The target is a tetratricopeptide repeat protein from Acidithiobacillus, or possibly one domain of it.

Target sequence: MSGAEHGYGPDQYRLGLAYAAGDGVAQNFSEAAHWWRKGAYNINPQAELMLGEAYAHGWGVPRDIDKAIHWWKAAVRYGPPEVASRAQLLLDSAV

The binder is a helical minibinder of 82 residues, starting as: SEEEEKEEREYESLTRQIRQLARRVQDIWKKKQNGEEVDEEEEREIKKAFKRRIKRIRKKFPDYPENRELLEYAEERLKDLD

A model of the two together, with the target as the first chain:
Amino acid sequence: MSGAEHGYGPDQYRLGLAYAAGDGVAQNFSEAAHWWRKGAYNINPQAELMLGEAYAHGWGVPRDIDKAIHWWKAAVRYGPPEVASRAQLLLDSAV
Amino acid sequence: SEEEEKEEREYESLTRQIRQLARRVQDIWKKKQNGEEVDEEEEREIKKAFKRRIKRIRKKFPDYPENRELLEYAEERLKDLD
């Protein structure tokens, strides 16, 4: 909790997951997308991947495939291999 | 020691993050040189994240010999966007 509020990307990613699942908090996709965006801006590759998913599916944000592609491309270009591979598969299926 | 290993892991993590952020900053610079649109909020957040890591290294790890080359490179990448 406090790490997420102080800009710690992994904590921001995990808080987004908790809101998406309703784990320890009431389920809220708007909060999930909010925390994943903060994690993405703090260069957490999992948050970038999930923010892309949120835009692709309209989780807490209006569906927007162009924004999903943007964030998945960031995960491919800058992320560690396992995240980059997952993001590339998502990109391949989107175009 | 365990404390020394933990500090070394943090230093290595910070240097990796600084190099990744430098790549993102360089990519933003390249877009500007090509006349491409740049998301201003994303640019601000990336620069903020970059400066935060540079400050952290200077404050917590001032005596690492690799700092001179790393920080010179990082500062040059920041200047490119000015």
């Amino acid at each position: 909790m406090s790490g997420a509020e102080h800009g710690y990307g992994p904590d921001q990613y995990r808080l987004g997951l908790a809101y998406a699942a309703g784990d320890g908090v009431a389920q809220n996709f708007s909060e999930a997308a909010h925390w994943w965006r903060k994690g993405a801006y703090n260069i957490n590759p999992q948050a970038e991947l999930m923010l892309g998913e949120a835009y692709a599916h309209g989780w807490g944000v209006p569906r927007d495939i162009d924004k999903a592609i943007h964030w998945w491309k960031a995960a491919v270009r800058y992320g560690p291999p396992e995240v980059a591979s997952r993001a590339q598969l998502l990109l391949d299926s989107a175009v | 020691s365990e404390e020394e290993e933990k500090e070394e892991r943090e230093y290595e993590s910070l240097t990796r993050q600084i190099r990744q952020l430098a790549r993102r900053v360089q990519d933003i610079w390249k877009k500007k040189q090509n006349g491409e649109e740049v998301d201003e909020e994303e640019e601000r957040e990336i620069k903020k994240a970059f400066k935060r890591r540079i400050k952290r290294i200077r404050k917590k790890f001032p005596d690492y010999p690799e700092n001179r080359e790393l920080l010179e490179y990082a500062e040059e990448r920041l200047k490119d966007l000015d």

The site on the target includes H6, R37, A40, Y41, N42, H70, W71, R77 and Y78 in helices, and G7 and I43 in loops. All structures and binding effects here are computed, not measured in a laboratory. Every mutation is in the binder, and each mutant is built on and compared with the best design so far.

## Mutant 1

Q: Is predicted binding to the target worse or better with R24K?

A: Worse. R24, in the binder's first helix, packs against the target's I43 and Y78 and forms a salt bridge with its E48. Lysine keeps the charge but is shorter, which may matter here. The mutant has no reliable modelled pose, so the starting design stays.

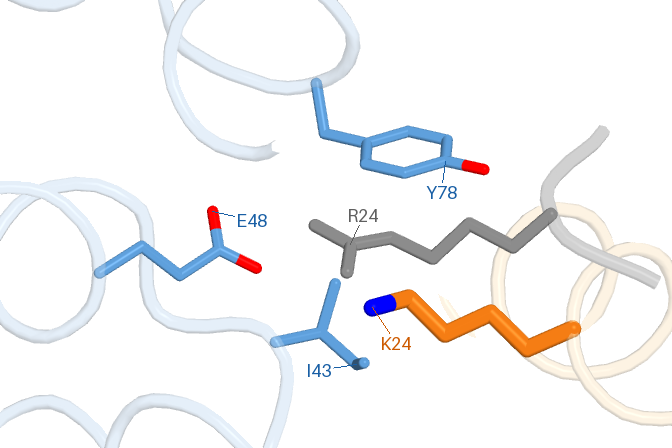
R24K beside the target's I43, E48 and Y78, with the old side chain gray, the new one orange and target residues blue. Only one of the repeated predictions is pictured each time, with dashes for its possible hydrogen bonds; the description keeps to bonds found in a majority of the models.

## Mutant 2

Q: If Q20M goes into the binder, is the modelled complex more or less stable?

A: Less stable. Q20, also in the first helix, rests on the target's I43 and Y78 and hydrogen-bonds to the Y78 backbone. Methionine cannot make that bond, but with its placement uncertain, the cause remains open.

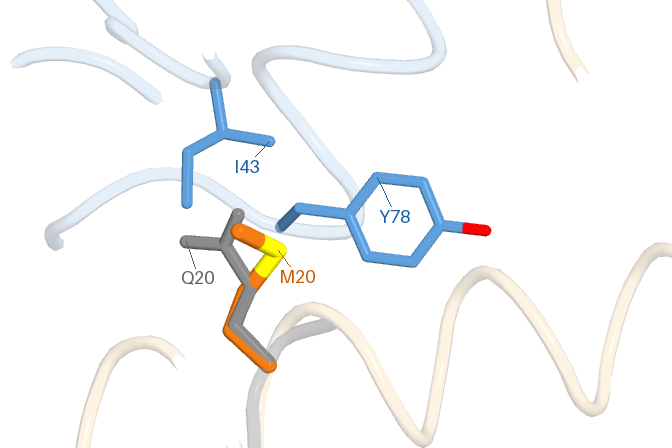
Q20M laid onto the earlier design's pose, near the target's I43 and Y78.

## Mutant 3

Q: Would the R23M mutant be expected to outcompete the best design so far?

A: Yes, plausibly it would. R23, in the first helix, packs on the target's Y78 and hydrogen-bonds to the backbone of its R77, bringing like charges close together. Methionine gives up the bond but keeps the packing, and relief from that repulsion probably explains the gain. R23M is carried forward.

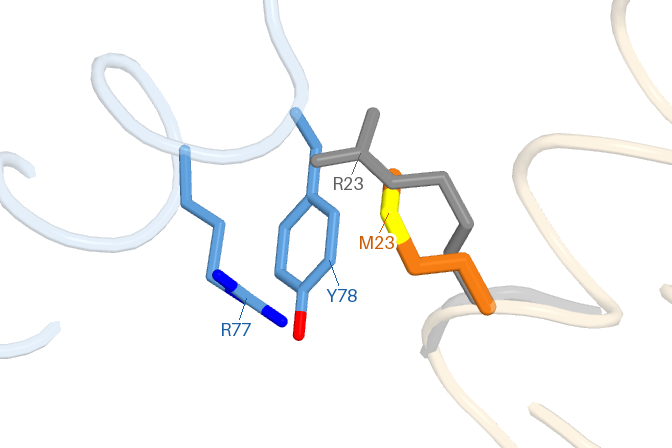
R23M beside the target's R77 and Y78.

## Mutant 4

Q: Does L21F weaken or strengthen predicted binding?

A: It strengthens it greatly. L21, in the first helix, packs on the target's I43, while phenylalanine covers N42 as well, so the broader ring seems to suit this surface. The binder's E42 also gains packing on the target's W71, and its R53 a hydrogen bond to the G7 backbone. The binder's Q17 loses contact with I43, and its Q20 with Y78. L21F is kept.

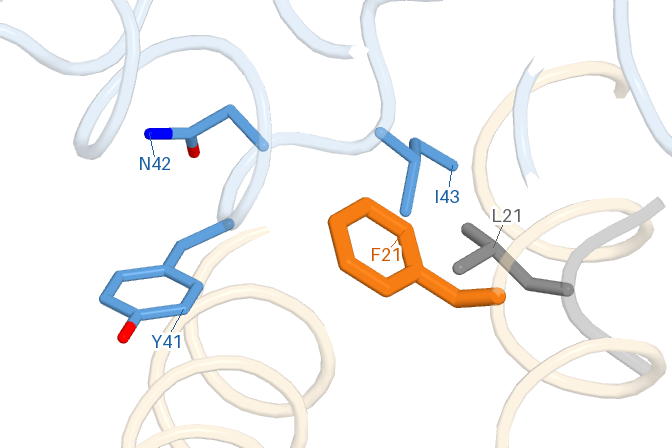
L21F beside the target's Y41, N42 and I43.

## Mutant 5

Q: With R24K and I46T together, is the modelled complex more or less stable?

A: Much less stable. The arginine that reaches the target's E48 is replaced, as is the binder's I46, which only grazes the target's Y41 from the second helix. No convincing pose emerges, and this pair alone cannot separate the effects.

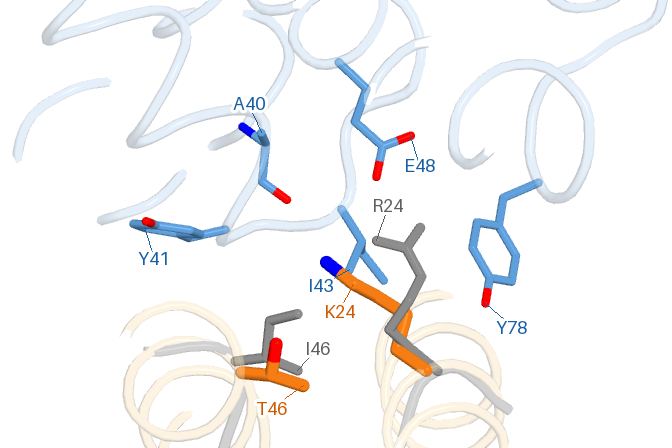
R24K and I46T laid onto the earlier design's pose, near the target's Y41, I43, E48 and Y78.

## Mutant 6

Q: Would R24K alone be expected to outcompete the best design so far, which now carries F21 and M23?

A: No, plausibly it would lose by a wide margin. Lysine still packs on the target's I43 and Y78, but the salt bridge to E48 disappears, a likely cost in this background. The binder's D27 gains packing on the target's R77, while its E41 loses packing on the target's Y41.

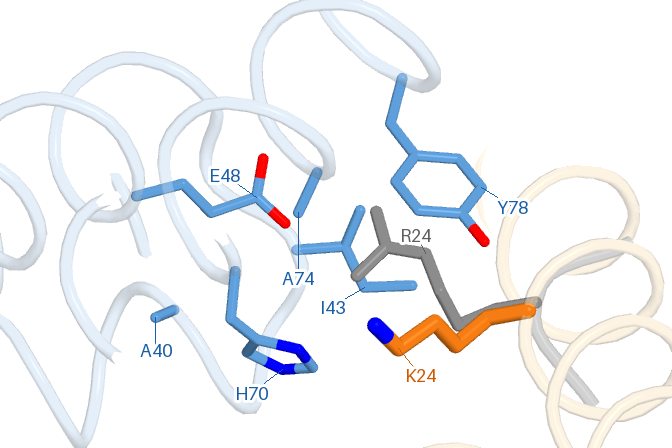
R24K among the target's A40, I43, E48 and Y78.

## Mutant 7

Q: Is predicted binding worse or better with R53H?

A: Worse. From the binder's second helix, R53 hydrogen-bonds to the target's N42 and G7 backbone. Histidine merely brushes them, presumably for lack of reach. The binder's R56 gains a bond to the target's H6 backbone, but its E41 again loses packing on Y41.

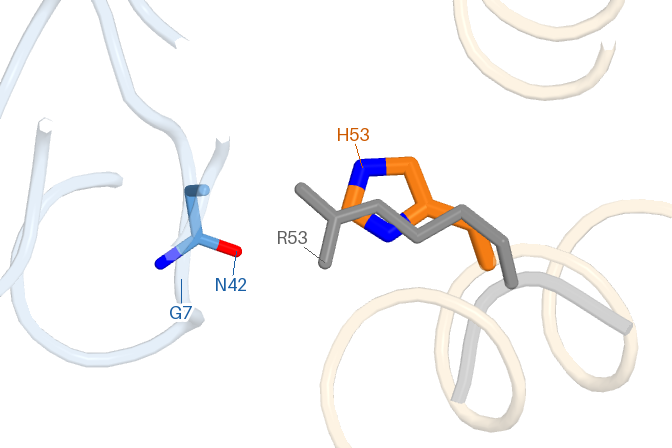
R53H beside the target's G7 and N42.

## Mutant 8

Q: Do D27E and E42P make the modelled complex more or less stable?

A: Far less stable. D27, in the binder's first helix, forms a salt bridge with the target's R77 and a hydrogen bond with Y78. E42, in the second, packs on the target's Y41 and W71 and hydrogen-bonds to H70. Glutamate lengthens the first side chain, while proline removes the second's acid and tends to disrupt helices. With no dependable pose, either could be responsible.

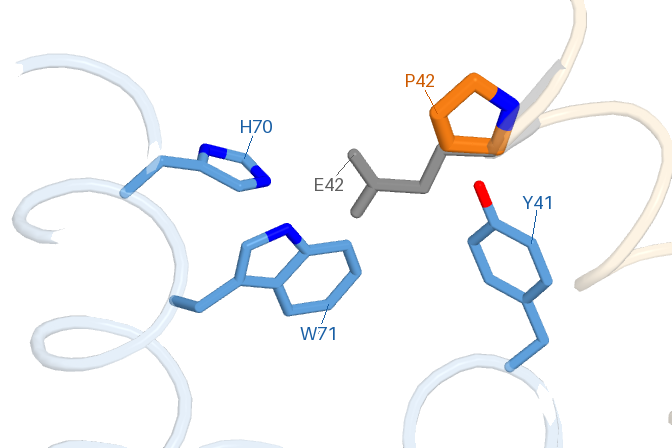
E42P laid onto the earlier design's pose, near the target's Y41, H70 and W71.

## Mutant 9

Q: Would a mutant with R24F and R53H be expected to outcompete the best design so far?

A: No, plausibly it would lose heavily. The arginines that reach the target's E48, G7 and N42 become shorter rings, and the binder cannot be placed with confidence. R53H is already unfavorable alone, so the share due to R24F is unclear.

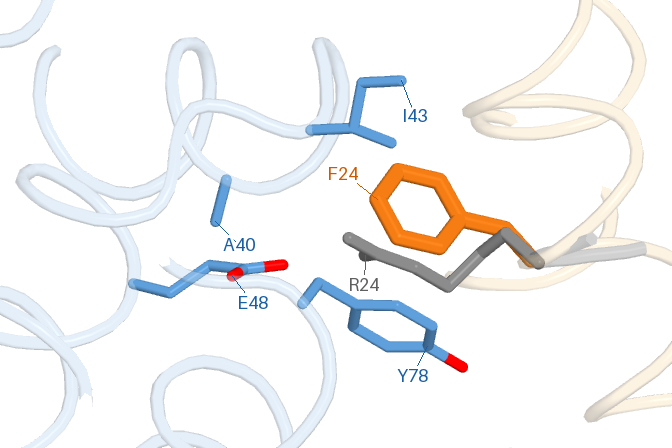
R24F laid onto the earlier design's pose, near the target's A40, I43, E48 and Y78.

## Mutant 10

Q: Is predicted binding worse or better with F21W and R24Y?

A: Much worse. The binder's F21 and R24 both lie against the target's I43. Bulkier rings could crowd that spot, and tyrosine has no positive charge for the target's E48. Both ideas are inferences, since the pose is unresolved.

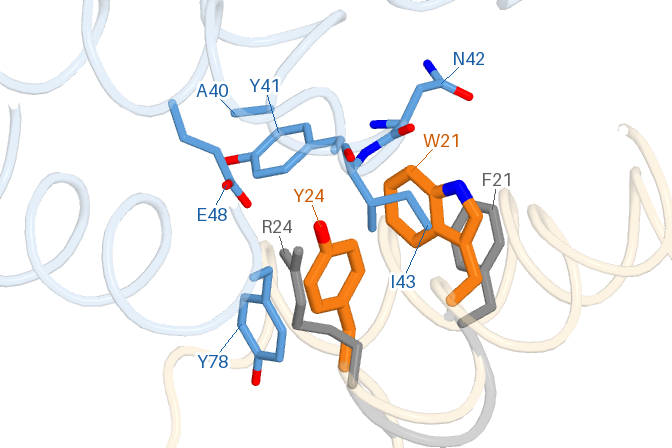
F21W and R24Y laid onto the earlier design's pose, near the target's N42, I43, E48 and Y78.

## Mutant 11

Q: If R52N and R53Q go in, is the modelled complex more or less stable?

A: Less stable. The binder's R52 only skims the target's H6 and N42, whereas R53 hydrogen-bonds to G7 and N42. Neither shorter amide holds a lasting contact, and the binder's E41 loses its packing on Y41. Polarity without length appears insufficient here.

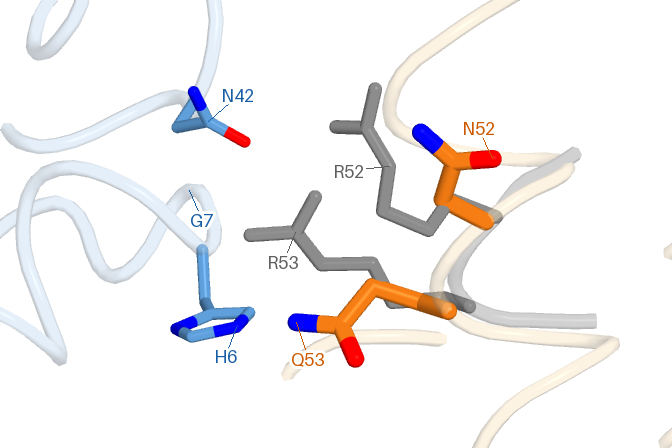
R52N and R53Q beside the target's H6, G7 and N42.

## Mutant 12

Q: Would R24F by itself be expected to outcompete the best design so far?

A: No, plausibly it would fall far behind, and its pose is uncertain. A rigid, uncharged ring may be a poor substitute for a flexible chain that lies along the target's I43 and Y78 and ends in a positive charge.

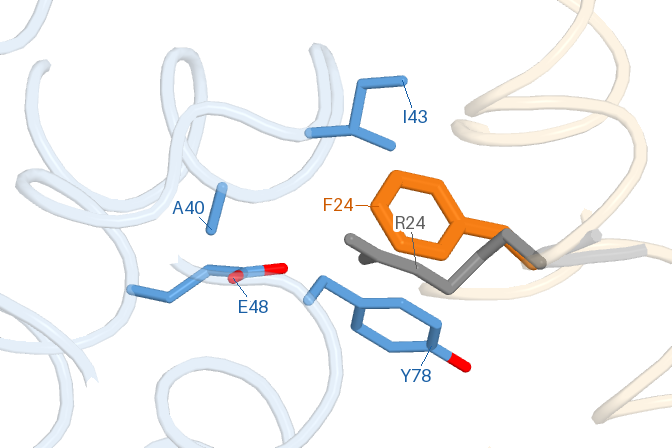
R24F laid onto the earlier design's pose, near the target's A40, I43, E48 and Y78.

## Mutant 13

Q: Does E45I weaken or strengthen predicted binding?

A: It weakens it sharply. E45, in the binder's second helix, packs on the target's Y41. Isoleucine is more hydrophobic but branches near the backbone, and may fit that ring less well. No trustworthy pose is available to confirm this.

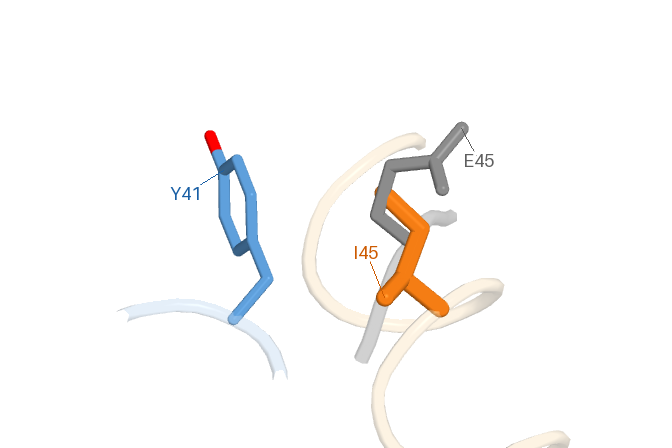
E45I beside the target's Y41.

## Mutant 14

Q: With I46T and Y73E, is the modelled complex more or less stable?

A: More stable. Threonine grazes the target's Y41 just as isoleucine does, and binder position 73, in the third helix, has no lasting target contact either way, so these contacts do not explain the gain. Elsewhere, the binder's Q20 picks up packing on I43 and Y78, and its R24 bonds to the target's A40 backbone, while its D27 loses the bond to Y78. Both mutations are kept, with neither singled out for credit.

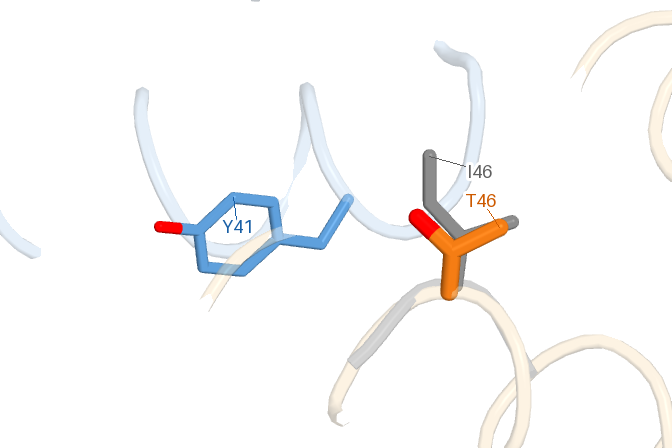
I46T beside the target's Y41.

## Mutant 15

Q: Would a mutant with E42K and E45V be expected to outcompete the best design so far?

A: No, plausibly it would lose badly. Both glutamates pack on the target's Y41, and the binder's E42 also meets W71 and H70. Lysine reverses a charge, and valine is short and branched, like a smaller isoleucine. Either may spoil this patch, but no clear pose shows how.

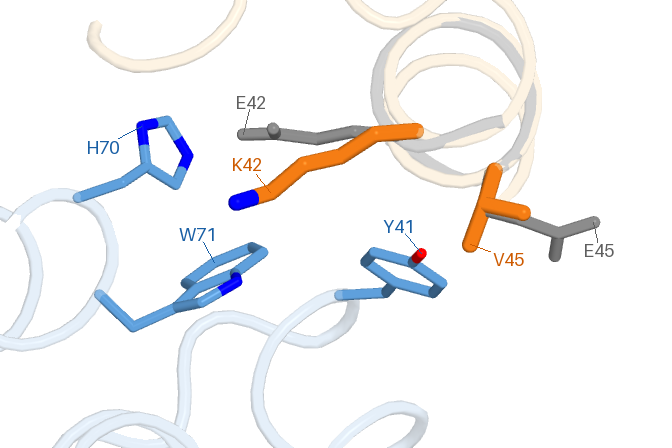
E42K and E45V laid onto the earlier design's pose, near the target's Y41, H70 and W71.

## Mutant 16

Q: Is predicted binding worse or better with Q20W and R24V?

A: Far worse. Both binder positions pack on the target's I43 and Y78, and R24 also bonds to A40 and E48. Tryptophan may be too bulky, and valine can supply neither side-chain bond. The pose is too uncertain to tell which matters more.

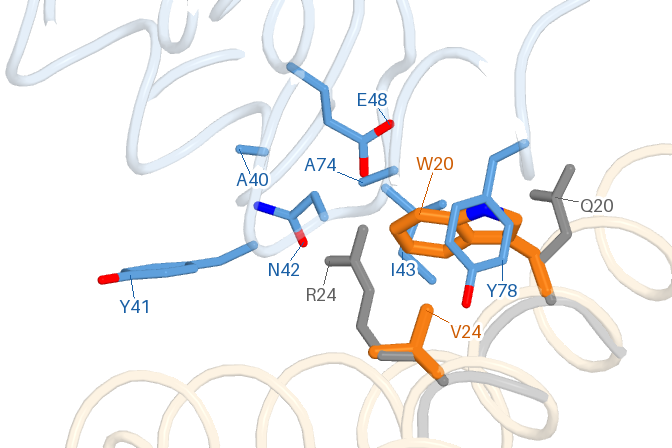
Q20W and R24V laid onto the earlier design's pose, near the target's A40, I43, E48 and Y78.

## Mutant 17

Q: If R53H joins T46 and E73, is the modelled complex more or less stable?

A: Much less stable. The binder's R53 hydrogen-bonds to the target's N42, which histidine scarcely reaches. The neighboring R52 takes up a bond to N42, but apparently cannot make up the loss.

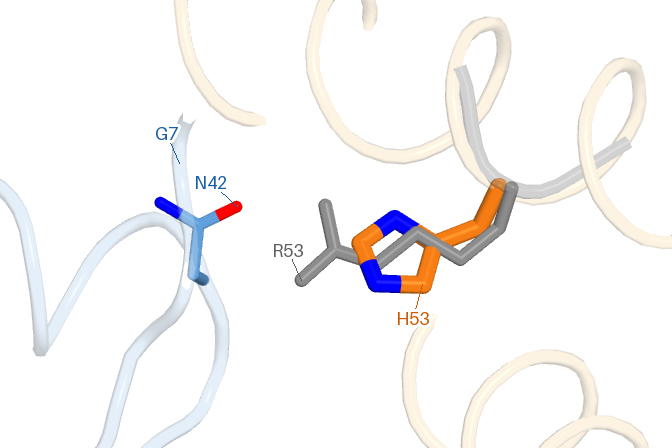
R53H beside the target's G7 and N42.

## Mutant 18

Q: Would a mutant with Q20L and R24K be expected to outcompete the best design so far?

A: Yes, plausibly it would. Leucine and lysine both keep the packing on the target's I43 and Y78, although arginine's bonds to A40, E48 and Y78 are gone. The binder's D27 regains its hydrogen bond to Y78, and its E41 gains one to the target's Y41.

Leucine may suit this nonpolar patch well enough to offset the loss, but Q20L is never tested alone, and the background differs from the earlier R24K mutants. The E48 salt bridge therefore appears dispensable in this setting. Both mutations are kept.

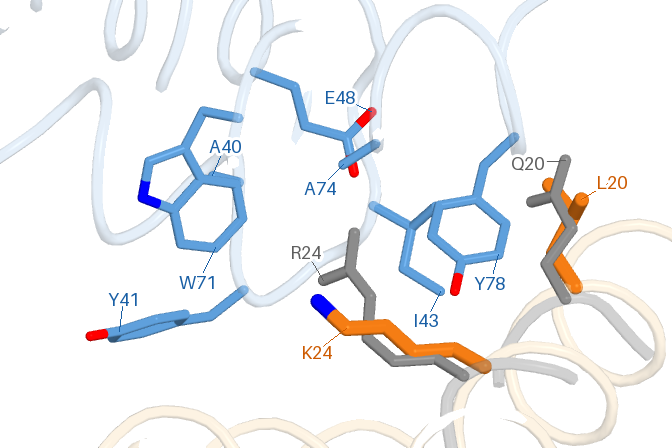
Q20L and R24K among the target's A40, Y41, I43, E48 and Y78.

## What this target favors

The best design overall carries Q20L, L21F, R23M, R24K, I46T and Y73E. It is predicted to bind far better than the starting design, with a confidently modelled interface.

Final sequence: SEEEEKEEREYESLTRQIRLFAMKVQDIWKKKQNGEEVDEEEERETKKAFKRRIKRIRKKFPDYPENRELLEEAEERLKDLD

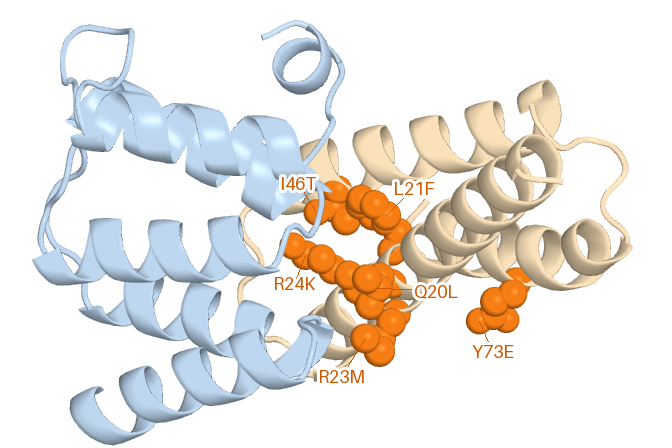
The final complex, with the target pale blue, the binder pale orange and side chains that differ from the start as orange spheres.

On the binder's first helix, the predictions favor nonpolar packing around the target's I43 and Y78: phenylalanine at 21, methionine at 23, and leucine at 20 paired with lysine at 24. Hydrophobicity alone is not enough, since methionine at 20 loses in the starting design. Position 24 appears to need a long, positive side chain, with lysine favored only in the final combination. Near the target's R77, the predictions favor a neutral residue at 23 and retain D27 for its salt bridge.

On the second helix, the favored design keeps glutamates at 41, 42 and 45 against the target's Y41, with E42 also reaching H70 and W71. Position 53 does best with arginine, long enough to hydrogen-bond to the target's G7 and N42.

The predictions argue against rings or valine at 24, branched hydrophobic residues at 45 and shorter side chains at 53. Tryptophan at 20 or 21, glutamate at 27, and proline or lysine at 42 also look risky, though each appears only alongside another mutation.